# Mutations in a minibinder against a DinB-like domain-containing protein

The target is a DinB-like domain-containing protein from Cytophagales.

Target sequence: MDALDRLTAYIDQVPTGLGNLSEAQITSQQPGKWSRKEILGHLIDSAINNLKRFTDAQFADGSYLVQPYNQDELVRVNQYQHVPLGQLLVLWQSLNRQILVVTRAIPEDTLRQPIQFSQINTKLKTLEWLINDYVAHLEHHLKTLL

Starting binder sequence: MSKSERIRDAIARARRAFDRQLGGGPDDEARRAFEALLARAEEILDDSDDPDDPEVYDRAADFLEEAIILLFR

Here is the predicted structure of the unmutated complex.
């Protein structure tokens, strides 16, 4: 899966890219927007929730119903603006290394595990689709983060 | 509840969830995509002679699901 090779590269690239920025640059924010540090925090929240999804989906009985999380409240309560950047990077890297361990070990048939986001749609996505979507979402935020 | 009523109800719930969950993010692109996807689902229902037709339902549900996915990222 090409997305996992890209994720492998990002694990090293993101700390390097952010390491070139000052504390002011990573905490600066416009009204109503996340700072770079808060974007990294959102990516940590995304990694936590998707690691759980990628594990739970493999033993779901029938289709796996994805659980939402409150992006804005999680960034607020985790206080990412006030955490040292190096600490956030270690957490983000470690979560994504475990995501790679889990996702690279998924049997081919299990990549077809049905995934559902709502009770409304009868057309289901797959676990493979969900993994690709996780990496695509990361790439979306890298445009602003780096 | 009819098929079209279920989709319209789910659209309303998705809008409320969006308002609660995405107040502080940097993501105007995601907001515009979310709003456009919901509008497309509504348009499919509004423009149909039979909004409870299974094919109409499936098309509208596809756009609604794409919008919901943005909430789950």
């Amino acid at each position: 899966m090409d997305a996992l090779d890209r994720l492998t590269a990002y694990i090293d690239q993101v700390p390097t890219g952010l390491g070139n920025l000052s504390e002011a640059q990573i905490t600066s924010q416009q009204p109503g927007k996340w700072s770079r540090k808060e974007i990294l925090g959102h990516l940590i929240d995304s990694a936590i929730n998707n690691l759980k999804r990628f594990t739970d989906a493999q033993f779901a009985d029938g289709s796996y119903l994805v659980q939402p999380y409150n992006q804005d409240e999680l960034v607020r309560v985790n206080q990412y603006q006030h955490v040292p950047l190096g600490q956030l990077l270690v957490l983000w890297q470690s979560l994504n290394r475990q995501i790679l361990v889990v996702t690279r070990a998924i049997p081919e048939d299990t990549l077809r595990q049905p995934i559902q986001f709502s009770q409304i749609n009868t057309k289901l996505k797959t676990l493979e689709w969900l993994i690709n979507d996780y990496v695509a979402h990361l790439e979306h935020h890298l445009k602003t983060l780096l | 509840m009819s098929k079209s009523e279920r989709i319209r109800d789910a659209i309303a719930r998705a809008r409320r969830a969006f308002d609660r969950q995405l107040g502080g993010g940097p993501d105007d692109e995601a907001r515009r995509a979310f709003e456009a996807l919901l509008a497309r689902a509504e348009e499919i229902l509004d423009d149909s002679d039979d909004p409870d037709d299974p094919e109409v339902y499936d098309r509208a549900a596809d756009f609604l699901e794409e919008a919901i996915i943005l909430l789950f990222r």

All structures and changes in binding described here are computed predictions, not laboratory measurements.

## Design 1: A61->V and E65->R

A61->V with E65->R makes a far poorer predicted binder than the start. In the binder's helix 3, A61 originally makes a backbone hydrogen bond to target N121, and E65 lies against target F117 and N121. The mutant cannot be placed reliably, so crowding and charge reversal are only possible explanations.

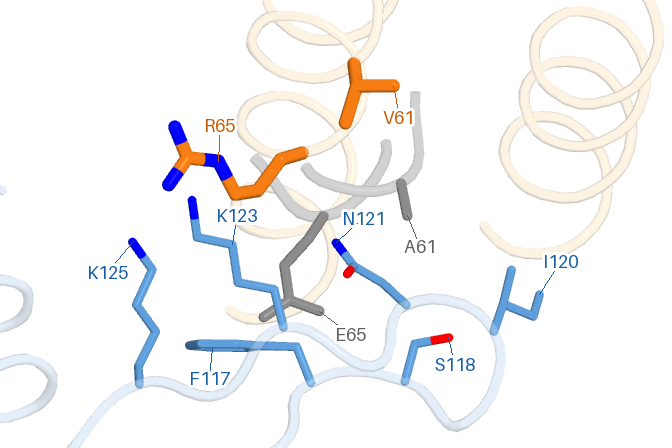
A61->V and E65->R, with old side chains gray, new ones orange and target residues, including F117, N121 and K123, blue. Here and below, any dashes link polar atoms that lie close in one sampled model; some don't hold up in repeat predictions, and the text doesn't count them.

## Design 2: L22->R and D62->L

This pair is expected to reduce affinity relative to the start. In helix 1, binder R22 keeps leucine's contact with target Q71 and adds a hydrogen bond. In helix 3, leucine cannot reproduce D62's hydrogen bond to target N121 or its salt bridge with target K123, a loss that may outweigh the gain.

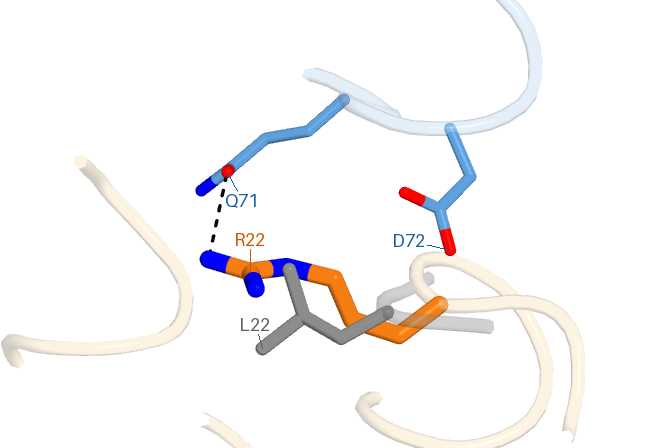
L22->R beside target Q71 and D72.

## Design 3: K3->R and P26->V

Together, K3->R and P26->V are predicted to be advantageous, and both are carried forward. Binder position 3, in helix 1, has no stable target contact before or after. Loop residue P26 rests on target K33 and W34, whereas valine only grazes target K33 and D72. Binder G23 gains a backbone hydrogen bond to target D72, perhaps because a loop with one less proline adjusts more easily.

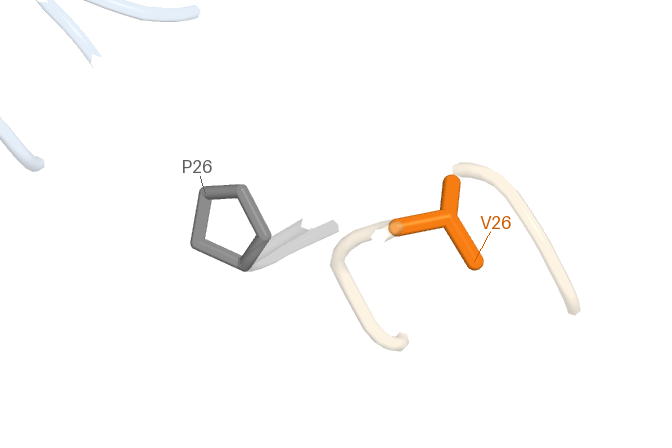
P26->V, with the old binder laid onto the new pose and no target residue near enough to draw.

## Design 4: R20->Q, Q21->Y and E29->L

These mutations leave the binder less likely to bind than design 3, by the model. In helix 1, Y21 still touches target N70 but lacks glutamine's hydrogen bonds to the backbone of target Y69 and D72, and position 20 loses a faint contact with N70. In helix 2, L29 gives up glutamate's contact with target H140. Any of these losses could contribute.

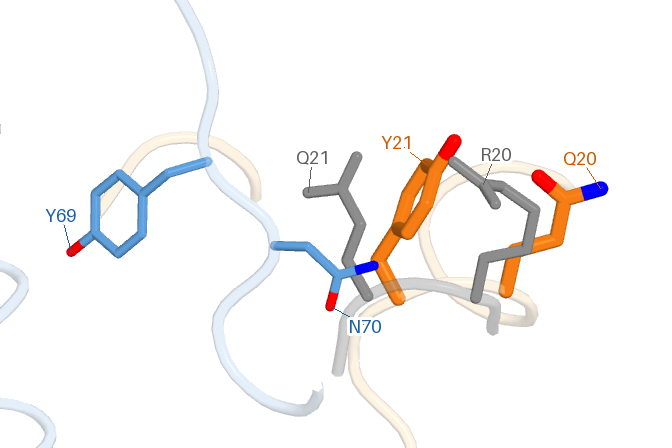
Q21->Y and R20->Q near target Y69 and N70.

## Design 5: G24->P, E65->D and R73->M

The model finds this combination very damaging relative to design 3. Binder P24 trades glycine's backbone hydrogen bond to target D72 for contact with target G32, K33 and W34. The shorter D65 loses glutamate's packing and its hydrogen bond to target S118. At the binder's C-terminus, M73 keeps contact with target Y69 and H137 but, being uncharged, cannot replace arginine's salt bridge with target D133.

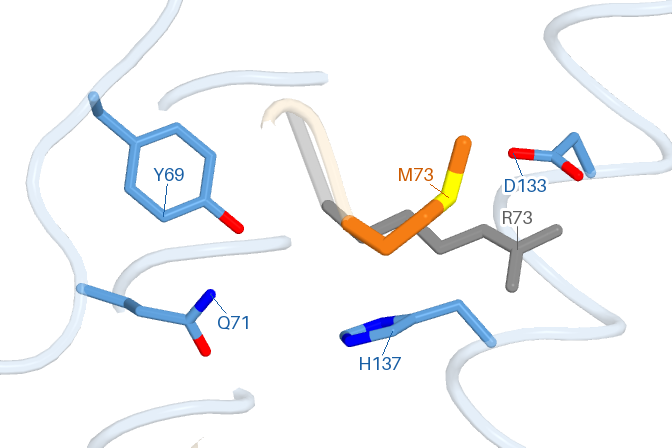
R73->M with target Y69, Q71, D133 and H137.

## Design 6: L22->V, I68->F and R73->E

A large drop in predicted affinity from design 3 follows these three mutations. Beforehand, binder L22 rests on target Q71, and I68 in helix 3 skims target F117 and S118. The mutant has no dependable placement, so its contacts explain nothing, although binder E73 would plausibly repel target D133, which arginine attracts.

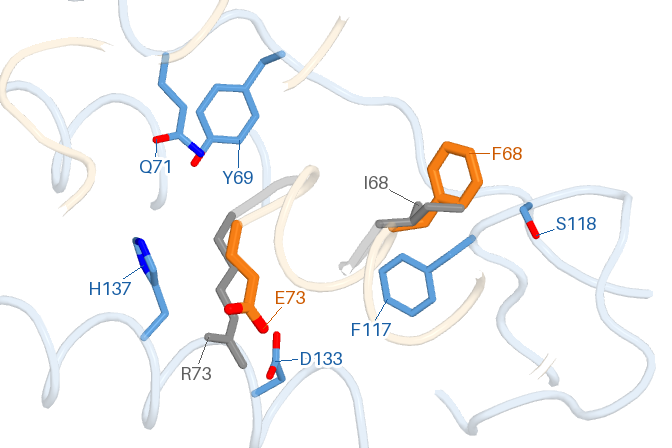
R73->E and I68->F with target residues including F117, D133 and H137.

## Design 7: Q21->L and L22->I

Q21->L with L22->I is predicted to be tolerated, and design 3 remains the best design so far. Binder L21 still meets target N70 and forms backbone hydrogen bonds with target Q71 and D72, which need no polar side chain. Binder I22 takes over the packing against Q71. The hydrogen bonds from binder Q21 to target Y69 and from binder G23 to target D72 disappear without a clear net cost.

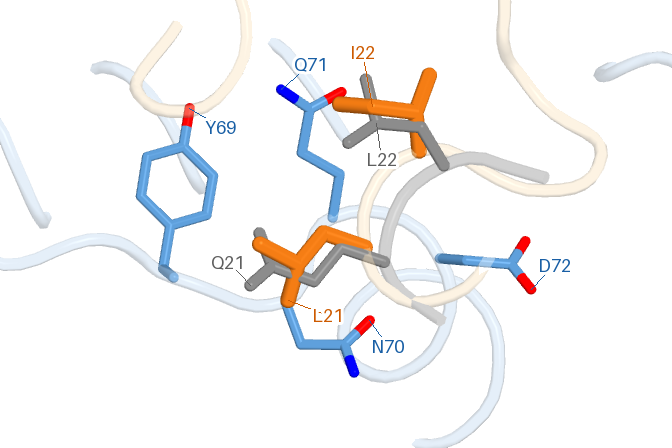
Q21->L and L22->I along target Y69, N70, Q71 and D72.

## Design 8: Y57->S, L70->I and F72->M

These helix 3 mutations give a better predicted binder than design 3, and all are kept. Binder S57 gives up tyrosine's packing and hydrogen bond with target I120, but helix 1 now engages that residue: binder R3 bonds to its backbone and I7 packs against it. Removing the bulky ring may permit this exchange.

Binder M72 keeps the backbone hydrogen bond to target R53 and contact with target V66 and P68, but leaves target Q67 and F117, the latter now covered by binder I68. Position 70 only brushes target Q71 either way. No single mutation can be credited.

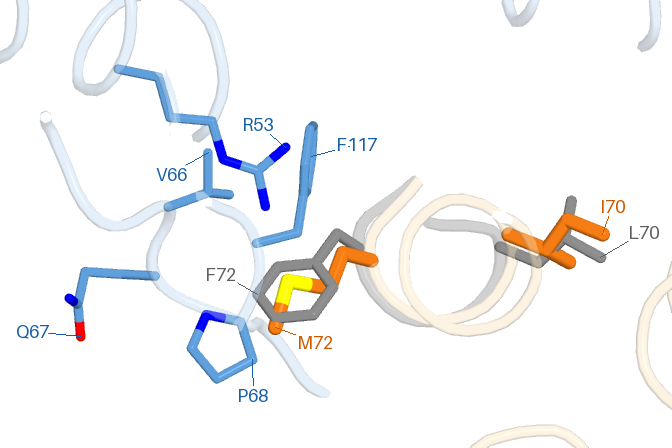
F72->M and L70->I with target R53, V66, Q67, P68 and F117.

## Design 9: Q21->H, E65->Y and R73->N

By the model, this design is far less likely to bind than design 8. It replaces three interface residues: Q21 at target N70 and D72, E65 at target F117 and N121, and R73 at target Y69, D133 and H137. No trustworthy complex emerges to show which matters most, though neutral asparagine cannot form a salt bridge.

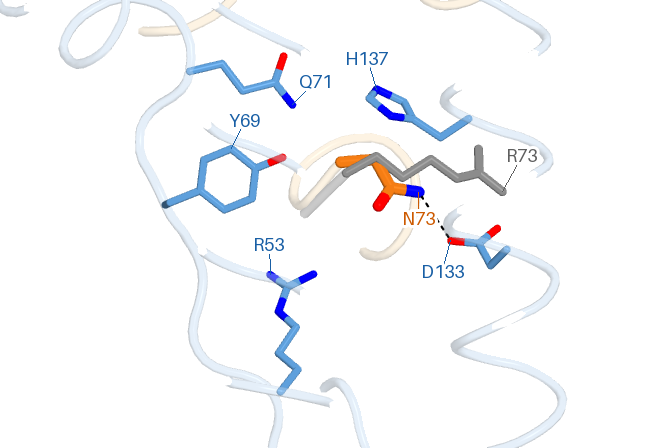
R73->N with target R53, Y69, Q71, D133 and H137.

## Design 10: R3->L, V26->P and M72->F

R3->L and the reversions V26->P and M72->F are together predicted to be damaging to design 8. Binder L3 cannot make arginine's hydrogen bond to the backbone of target I120, and P26 loses the backbone bond that valine makes to target K33 in design 8. Binder F72 regains target Q67 and F117, which apparently does not compensate. Contacts at binder Q21 and L22 also shift or disappear.

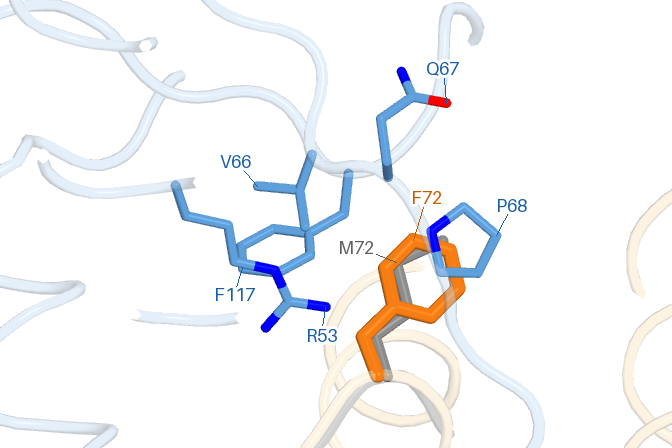
M72->F among target R53, V66, Q67, P68 and F117.

## Design 11: R3->K, I7->Y and D58->L

Predicted affinity falls below that of design 8 with this set. Binder Y7 lies against target I120 as isoleucine does, and position 58 in helix 3 stays marginal to target T122. The clearest loss is the hydrogen bond from binder R3 to the I120 backbone. Lysine keeps the charge, so arginine's reach and guanidinium group may be what count.

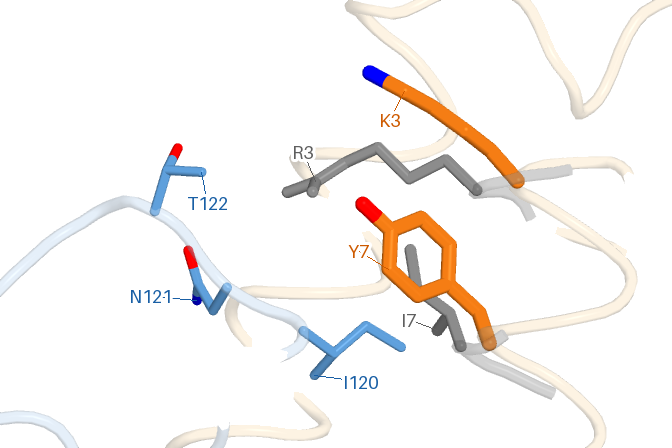
I7->Y and R3->K near target I120, N121 and T122.

## Design 12: R6->I and G24->R

R6->I with G24->R is expected to leave affinity about unchanged, so design 8 stays the best design so far. In helix 1, binder I6 preserves arginine's packing against target I120. Binder R24 touches target G32 and swaps glycine's backbone hydrogen bond to target D72 for a salt bridge, seemingly an even trade.

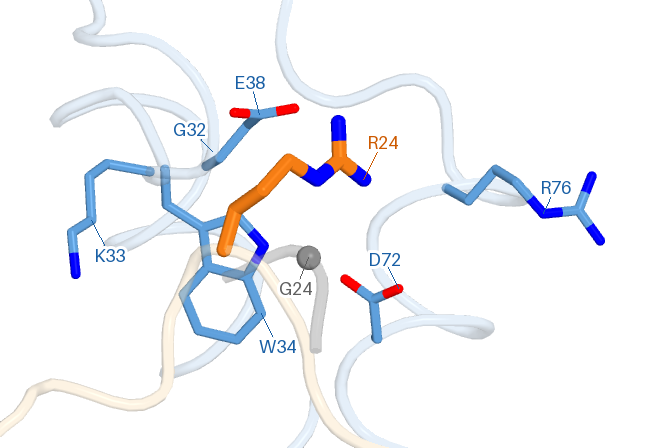
G24->R with target residues including G32, K33, W34 and D72.

## Design 13: D58->E and R73->D

This pair yields a poorer predicted binder than design 8. Binder E58, like aspartate, hardly reaches target T122. Binder D73 stays against target H137 but loses the backbone hydrogen bond to target Y69 and the salt bridge with target D133. Placing one acid near another is the likelier cause.

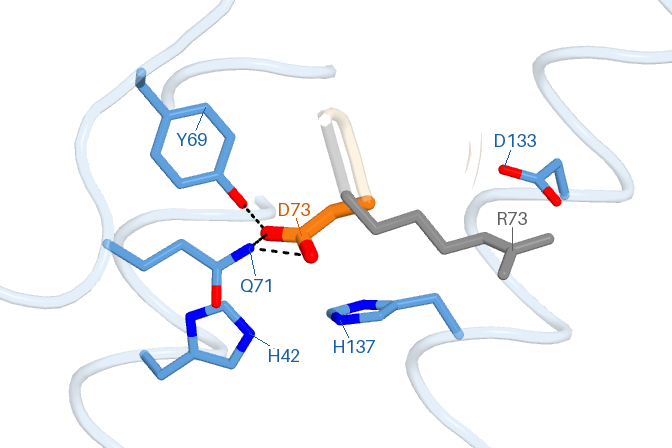
R73->D with target H42, Y69, Q71, D133 and H137.

## Design 14: A10->V and G24->R

The model treats these mutations as neutral relative to design 8, and neither is kept. In helix 1, binder V10 meets target I120 more fully than alanine does. Binder R24 again loses the backbone bond to target D72, this time without forming a salt bridge, which suggests that the pairing in design 12 is not dependable.

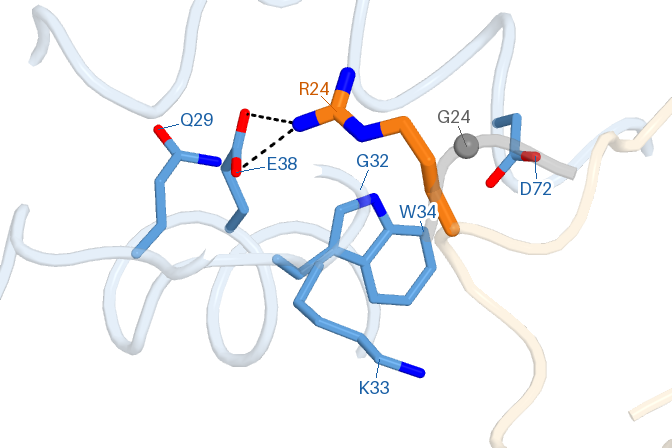
G24->R with target Q29, G32, K33, W34, E38 and D72.

## Design 15: D27->L and D28->E

Compared with design 8, D27->L with D28->E is expected to reduce affinity. Binder D27, in the loop, hydrogen-bonds to target H140, and D28, at the start of helix 2, forms a salt bridge with target K33. Neither replacement holds a lasting contact. Leucine lacks the polar group, while glutamate keeps the charge but may position it poorly.

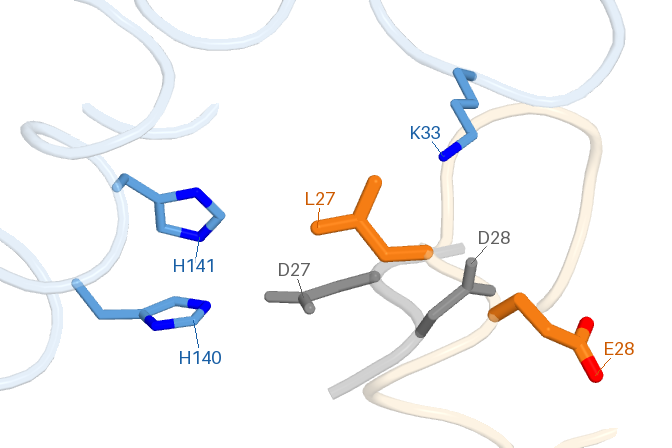
D27->L and D28->E near target K33, H140 and H141.

## Design 16: Q21->L and A30->T

Q21->L with A30->T is expected to enhance affinity over design 8, and both are kept. Binder L21 retains glutamine's contacts with target N70 and D72, adding packing against target P68 and a backbone bond with target Q71. In helix 2, T30 hydrogen-bonds to target H140, where alanine has no lasting contact. Binder R20 gains a backbone bond to N70, while binder E65 leaves target F117. Q21->L also appears in the neutral design 7, so the gain may depend on threonine or on the different surrounding sequence.

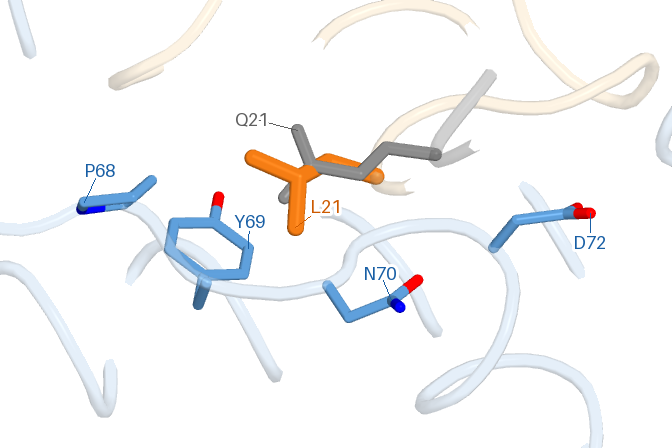
Q21->L beside target P68, Y69, N70 and D72.

## The final design and what this target wants

Design 16 is the best overall, a far better predicted binder than the start, with a confidently modelled interface. It carries K3->R, Q21->L, P26->V, A30->T, Y57->S, L70->I and F72->M.

Final binder sequence: MSRSERIRDAIARARRAFDRLLGGGVDDETRRAFEALLARAEEILDDSDDPDDPEVSDRAADFLEEAIIILMR

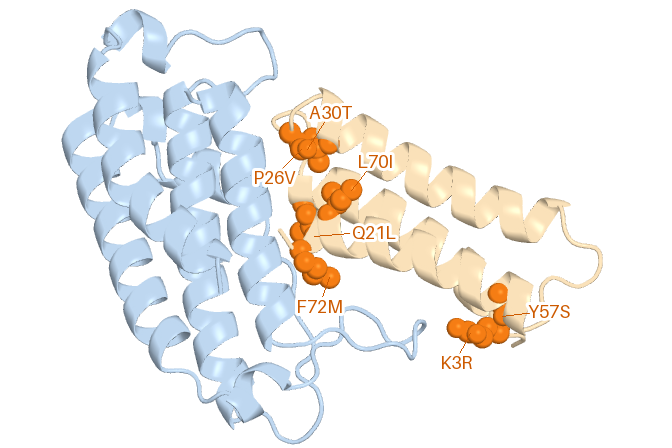
The final complex, with the target pale blue, the binder pale orange and side chains that differ from the start as orange spheres.

The predictions favor nonpolar side chains against the target's loops: binder I7 and L64 on target I120, binder I68 and I69 on target F117, binder M72 across target V66 to P68, and binder L21 and L22 along target P68, N70 and Q71, supported by backbone hydrogen bonds.

Around these they favor matched polar partners: arginine at binder 73 for target D133, arginine at 3 for the backbone of target I120, aspartates at 28 and 62 for target K33 and K123, and hydrogen-bonding side chains at 27 and 30 for target H140. Glutamate at 65, against target N121, is also worth keeping.

Every design changes several residues, so these preferences are inferences. The predictions argue most consistently against replacing binder E65 or R73, since every such design fares worse. They also discourage removing R3, putting leucine in place of D27 or D62, and placing an aromatic ring at binder position 21.